# Reading a minibinder's interface with catabolic 3-dehydroquinase

Our starting design is an 89-residue minibinder built from strands and helices. How does it sit on its target, catabolic 3-dehydroquinase? The modelling cannot place it with confidence.

Target sequence: MEKSILLINGPNLNLLGTREPHIYGSTTLSDVEESSKGHAASLGASLQTFQSNHEGAIVDRIHAARGNTDAIIINPGAYTHTSVAIRDALLGVEIPFIELHVSNVHAREPFRHHSYFSDKASGIIVGLGVYGYKVAVEHVALNFKPLEKKAAL

Starting design: MEDLEFIVKIIRSEFNGKIEYIALIIFRVDGFLFINLVDRSEDKEKLEKIAKKLEENGEELIEAFVEARRSGSNDFWDLIERVERIVRS

Backbone model:
Amino acid sequence: MEKSILLINGPNLNLLGTREPHIYGSTTLSDVEESSKGHAASLGASLQTFQSNHEGAIVDRIHAARGNTDAIIINPGAYTHTSVAIRDALLGVEIPFIELHVSNVHAREPFRHHSYFSDKASGIIVGLGVYGYKVAVEHVALNFKPLEKKAAL
Amino acid sequence: MEDLEFIVKIIRSEFNGKIEYIALIIFRVDGFLFINLVDRSEDKEKLEKIAKKLEENGEELIEAFVEARRSGSNDFWDLIERVERIVRS
Repeated sequence: MEKSILLINGPNLNLLGTREPHIYGSTTLSDVEESSKGHAASLGASLQTFQSNHEGAIVDRIHAARGNTDAIIINPGAYTHTSVAIRDALLGVEIPFIELHVSNVHAREPFRHHSYFSDKASGIIVGLGVYGYKVAVEHVALNFKPLEKKAAL
Repeated sequence: MEDLEFIVKIIRSEFNGKIEYIALIIFRVDGFLFINLVDRSEDKEKLEKIAKKLEENGEELIEAFVEARRSGSNDFWDLIERVERIVRS
């Protein structure tokens, strides 16, 4: 049975590799998406990717994963500390998810200390830069169970 | 906590032809995974010294992890600040 993984990147992550390369390197979001798909495939899983700056689009994409996706990896960006809507979408579809953050620079302001996702996530990966995506994909591909609807007989 | 694991690990990473080492802390309990980057360097010995400091302070870090898991406020950032303090000390 092949696991189906959804990788979601929130606001501003479309700028990865073009801003602050001394912090994040020059790896673009497209590079991350391509390497993540290849890594998932090497582990017998499939991976789809999605990025949006719009909260509602992320909610809708999570809804569309219902019944066809075994695990979500989400880097929520700035919505980490503000979005009850994305939190409720994740809980509502009942797909296990990993919370991922490329950088820890946002943890310094008090309003960035709170995450709406951490208490419900199946794991949290923080501060690994783009390497965090590889770790997340590997963890999910090796440790998450396929949903029974995917076993289609 | 019967299934809690605390591990400090150094891994070799290659990206765009550049080889680096990455020091990680890993907490795993009941299927929950927390991984945080501590440092990265081409100097593996530097990271081995850092890993030793973290292991020597393992009880403090485990306590902070347990507190963050129990907290409704999700205080994993306190754990991260303690890690950074230990690395700098």

All structures and binding effects here come from computation, not measurement. Each round mutates the parent sequence, the best design so far, and is compared with it. Mutations always belong to the binder.

## Round 1: I35V and S73V

Are I35V and S73V harmful or helpful? Prediction: neither, apparently.

Valine shortens I35, in the binder's third strand, while keeping its branched, nonpolar character. In a loop, it replaces the small, polar S73. Neither design has a reliable placement, so there are no contacts to compare, and the parent sequence stays.

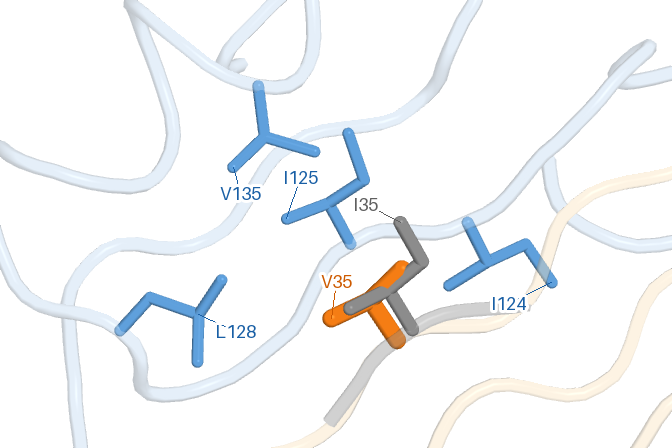
I35V near target I124, I125, L128 and V135, with the old side chain gray, the new one orange and the target's residues blue. These views use one predicted model apiece and draw its polar contacts as dashes; only those that persist from model to model count as bonds in the text.

## Round 2: L33Q and L37V

If the parent sequence acquires L33Q and L37V, which way does binding move? Prediction: downward, most likely.

Both mutations remove nonpolar surface from the third strand, one by introducing an amide and the other by shortening the side chain. That may be the cost, but the binder's position remains too uncertain to tell.

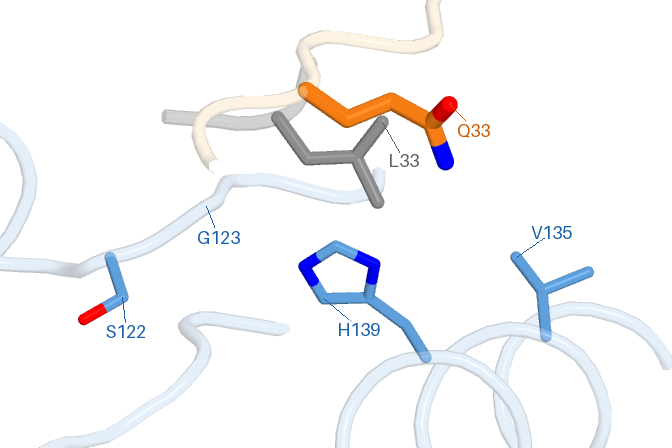
L33Q near target S122, G123, V135 and H139.

## Round 3: L33K and I35T

What is your call on L33K with I35T: keep, cut or indifferent? Prediction: cut; binding worsens.

Alternate residues of a strand point the same way, so this puts a charge and a hydroxyl on one formerly greasy face. Such groups are costly to bury, though we have no dependable contacts to confirm that explanation.

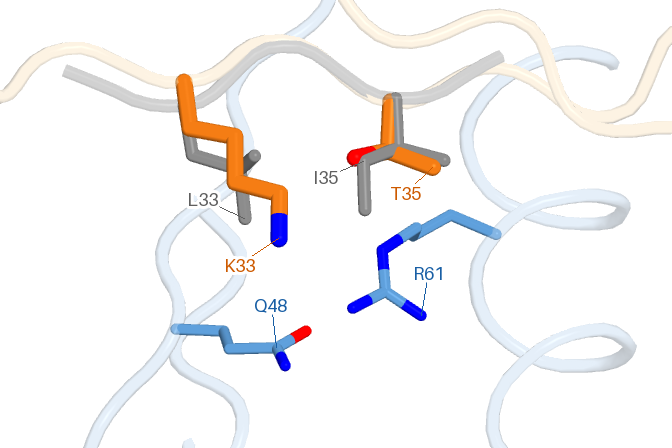
L33K and I35T, with the old binder laid onto the new pose and target Q48 and R61 drawn.

## Round 4: F32H and F76Y

Would F32H and F76Y strengthen the binder's grip? Prediction: no, they weaken it.

F32 lies in the third strand and F76 in the second helix. Both replacements keep an aromatic ring but add polarity, which may suit these sites poorly. The docking is still unresolved.

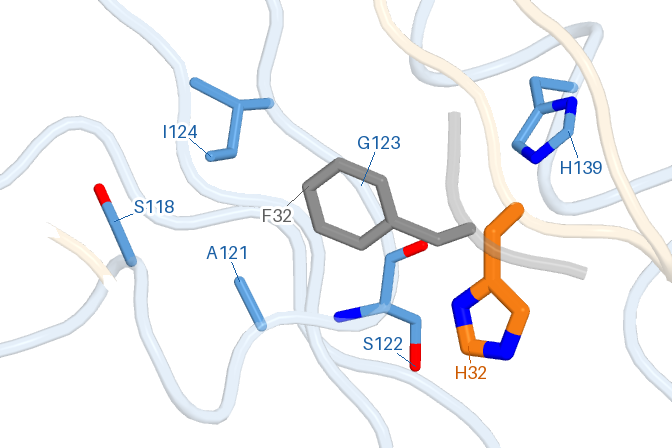
F32H near target S118, A121, S122, G123, I124 and H139.

## Round 5: F32S and F76L

Are F32S and F76L harmful or helpful? Prediction: harmful, apparently.

This time both rings go, leaving a small hydroxyl side chain and an aliphatic one. Perhaps at least one site needs phenylalanine's broad, nonpolar face, but no trustworthy interface shows which.

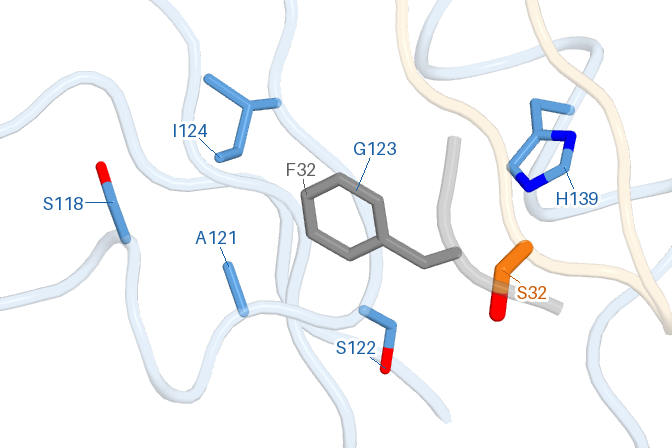
F32S near target S118, A121, S122, G123, I124 and H139.

## Round 6: L33E and W77L

Suppose the parent sequence gains L33E and W77L: where does binding go? Prediction: downward, most likely.

The third strand takes a negative charge, and the second helix loses a large ring. Every polar replacement at 33 so far has fared worse, though always alongside another mutation and without a credible placement.

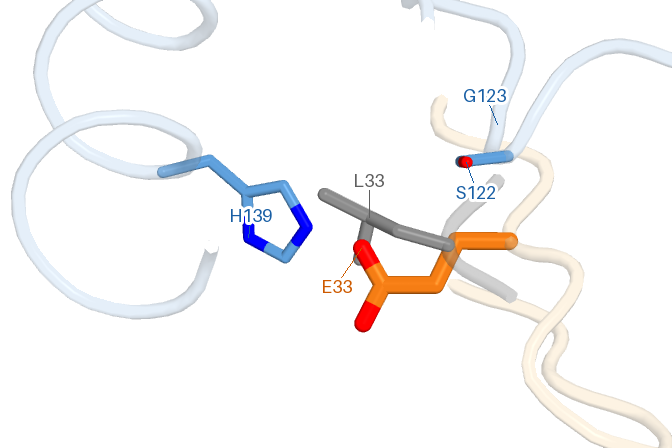
L33E near target S122, G123 and H139.

## Round 7: I22N and A68F

Keep, cut or indifferent on I22N with A68F? Prediction: keep; binding improves greatly.

The binder now docks convincingly. F68, in the first helix, rests against target S118 and I124, offering far more surface than alanine could. N22, in the second strand, makes no lasting target contact. The ring is the tempting explanation, but N22 could act through the fold, and neither is tested alone.

In this pose, the binder's third strand pairs with the target strand through I124 and V126, extending its sheet. Both mutations enter the parent sequence.

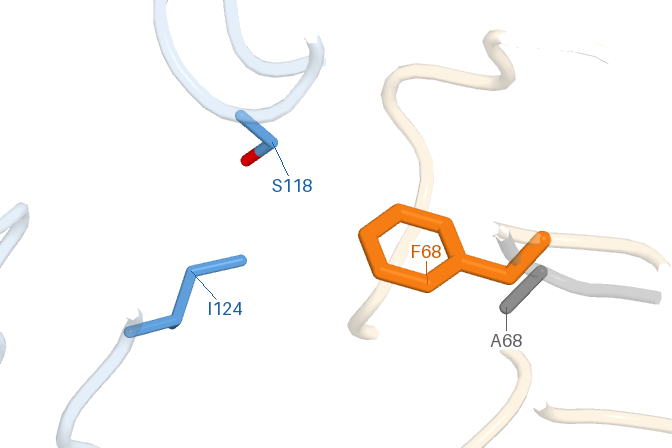
A68F near target S118 and I124.

## Round 8: N36H and N74S

Would N36H and N74S tighten the grip? Prediction: no, they loosen it greatly.

Binder N36, in the third strand, hydrogen-bonds to target N104 and the backbone of V126; histidine only grazes them. Binder N74, in a loop, bonds to target H114 and the backbones of S115 and D119. Serine keeps the H114 bond and touches D119 but loses the backbone bonds.

Nearby, binder L37 loses its bond to target N104, and W77 shifts from N104 toward V105, H106 and H113. The original amides seem to fit this polar patch better.

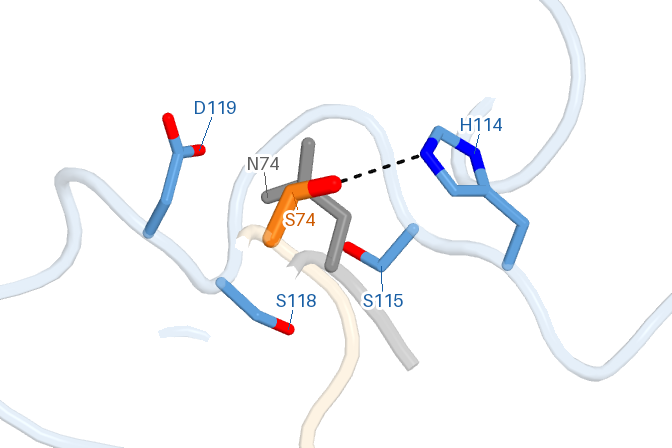
N74S near target H114, S115, S118 and D119.

## Round 9: F32L and I35E

Do F32L and I35E harm or help? Prediction: they apparently do great harm.

In the parent sequence, F32 covers target A121 through I124, while I35 makes backbone hydrogen bonds with I124 and V126 and leans on L128. The variant loses its defined placement. A charge beside target L128 is a plausible cause, as is the missing ring.

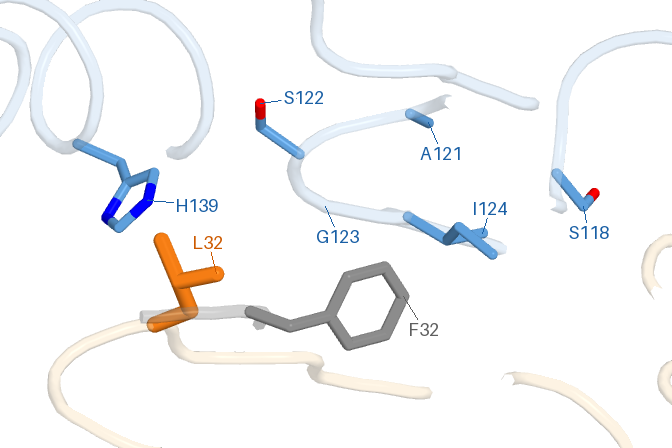
F32L, with the variant laid onto the earlier design's pose, near target S118, A121, S122, G123, I124 and H139.

## Round 10: F32N and N74L

With F32N and N74L added, which way does binding move? Prediction: downward, most likely.

Of the target stretch that F32 covers, asparagine reaches only S122. Leucine at 74 has no side-chain group for hydrogen bonding, and the residue loses its hold on target H114, S115 and D119. The binder shifts: F15 meets target H22 and G25, and L24 meets L128, but N36 and L37 lose hydrogen bonds. The new packing apparently cannot compensate.

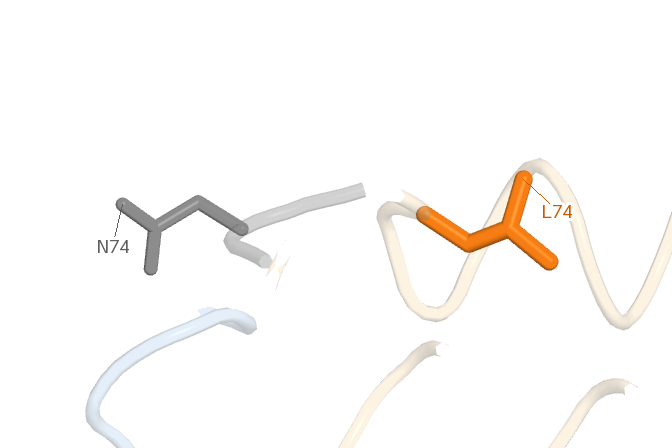
N74L, with the old binder laid onto the new pose and no target residue close enough to draw.

## Round 11: F32Q and F76I

What is your call on F32Q with F76I? Prediction: cut; binding worsens sharply.

Binder F76 nestles among target H101, S118, I124 and V126, and F32 also touches I124. With both replaced, the docking becomes uncertain. Since isoleucine is itself nonpolar, any cost at 76 probably concerns size and shape, although F32Q might account for the drop.

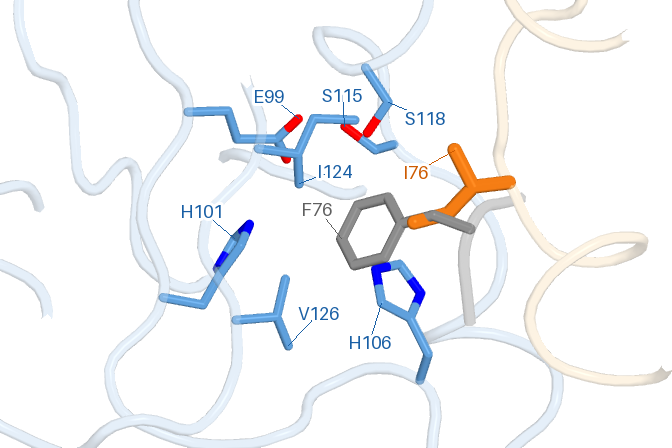
F76I near target E99, H101, H106, S115, S118, I124 and V126.

## Round 12: F6I and L33V

Would F6I and L33V strengthen the grip? Prediction: yes, they strengthen it.

Position 6, in the first strand, has no steady target contact either way. V33 preserves leucine's backbone bonds to target S122 and I124 and its contact with H139. Binder L24 gains target L128 and I35 gains I125, while F68 eases off I124 and N74 loses part of its hold on S115.

Valine and isoleucine both favor strands, so they may steady the sheet; the contacts alone do not settle it. Both are carried forward.

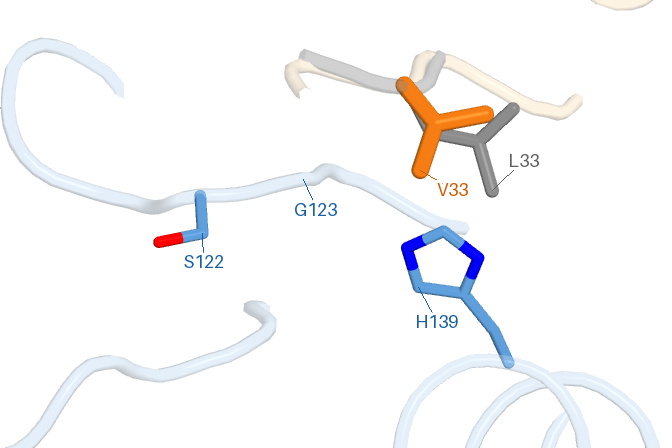
L33V near target S122, G123 and H139.

## Round 13: L37I and F68I

Are L37I and F68I harmful or helpful? Prediction: very harmful, apparently.

L37 bonds to the backbone of target V126 and lies against G127 and L128; isoleucine retains only G127. Position 68 loses its faint contact with target I124. Binder N36 and N74 also lose their bonds to target V126 and S115, respectively. Branching nearer the backbone may disturb this end of the strand, or the ring at 68 may support the fold.

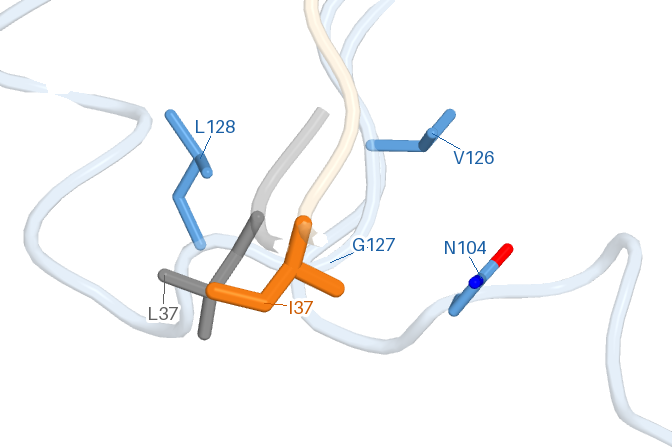
L37I near target N104, V126, G127 and L128.

## Round 14: V33E and R40Y

If the parent sequence takes V33E and R40Y, where does binding go? Prediction: steeply downward, most likely.

E33 still touches target H139 and pairs with I124, but loses the backbone bond to S122. At the strand's far end, tyrosine gives up R40's slight contact with target L128, which binder L24 also leaves. Binder S73 and N74 gain hydrogen bonds, evidently too little to compensate. Glutamate, a poorer strand former than valine, may fray the pairing.

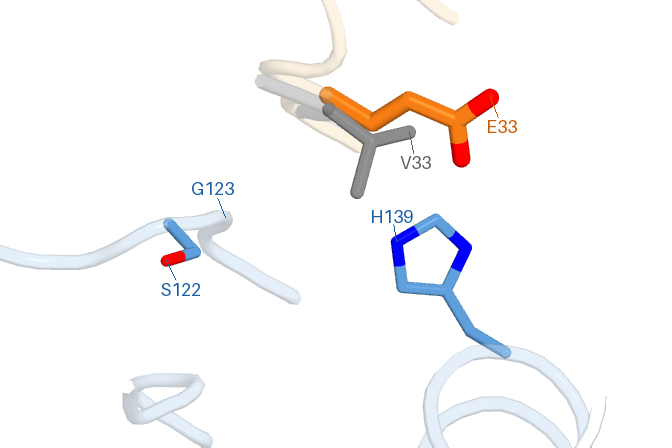
V33E near target S122, G123 and H139.

## Round 15: I11H and N74Q

Keep, cut or indifferent on I11H with N74Q? Prediction: keep; binding improves.

In the first strand, I11 only brushes target Y131, whereas histidine settles against it, plausibly because one flat ring suits another. Q74 retains an amide on a longer arm. It keeps the backbone bond to target S115, which serine and leucine lost, and trades contact with H114 for D119. Either mutation could supply the gain, and both join the parent sequence.

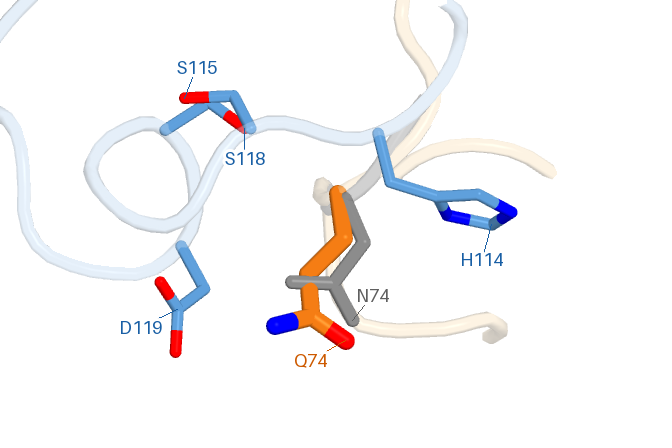
N74Q near target H114, S115, S118 and D119.

## Round 16: H11K and I35L

Would H11K and I35L strengthen the hold on the target? Prediction: no, they weaken it greatly.

Lysine removes the ring beside target Y131. Leucine moves the branch point of I35, which pairs with target I124 and V126 and fits against I125 and L128. No reliable placement survives. Even a swap between isomers may matter in the middle of a paired strand, although lysine could be responsible.

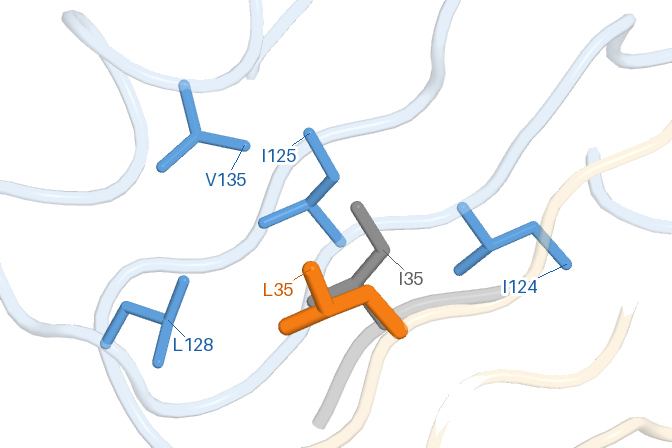
I35L near target I124, I125, L128 and V135.

## Round 17: F15E and F65W

Do F15E and F65W harm or help? Prediction: they apparently harm it badly.

F15, in the first strand, lies against target loop residues Y24 and G25, and glutamate loses both. Position 65, in the first helix, holds no target contact before or after, though tryptophan could crowd the fold. Binder F32, F34 and R40 gain contacts with target A121, V126 and L128, respectively, yet these seem not to offset the damage.

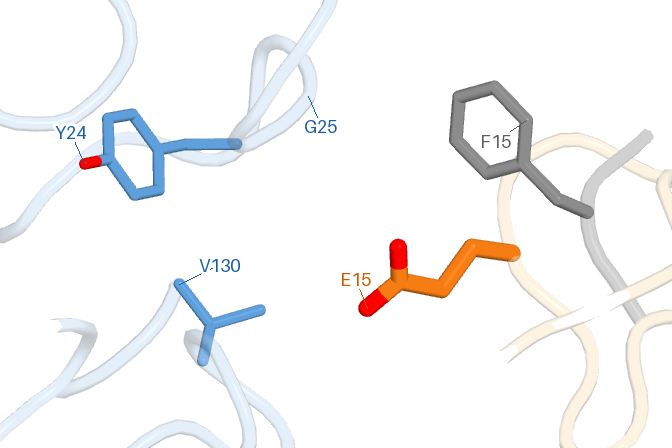
F15E near target Y24, G25 and V130.

## What does this target want?

The best design comes from round 15 and carries F6I, I11H, I22N, L33V, A68F and N74Q. It is predicted to bind far better than the start, with a confidently modelled interface.

Final design: MEDLEIIVKIHRSEFNGKIEYNALIIFRVDGFVFINLVDRSEDKEKLEKIAKKLEENGEELIEAFVEFRRSGSQDFWDLIERVERIVRS

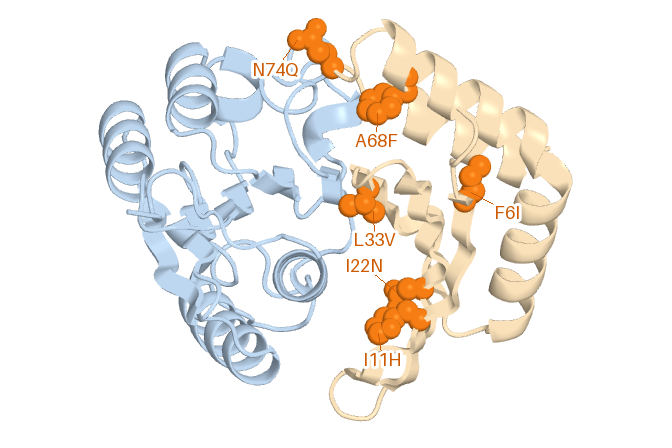
The whole final complex, with the target pale blue, the binder pale orange and side chains that differ from the start as orange spheres.

Because mutations come in pairs, preferences at single positions remain inferences. The predictions favor a binder strand that pairs with target S122, I124 and V126, using nonpolar, strand-forming residues: V33 beside target H139 and I35 against I125 and L128. Binder L37 and L24 also cover target L128, and N36 supplies an amide to the V126 backbone.

They also favor rings around that strand. Binder F32, F34 and F76 converge on target I124, with F76 also reaching H101 and V126. Binder W77 meets target N104, A107 and H113, while H11 and F15 meet Y131 and Y24, respectively. Against the polar target loop around S115 and D119, an amide at binder 74 fares best, with S73 adding backbone bonds.

What should we avoid? The predictions disfavor polar or charged residues at binder 33 and 35, and removing the rings at 11, 15, 32, 68, 76 or 77. Even leucine at 35 and isoleucine at 37 appear in much poorer designs, suggesting that shape matters here along with hydrophobicity.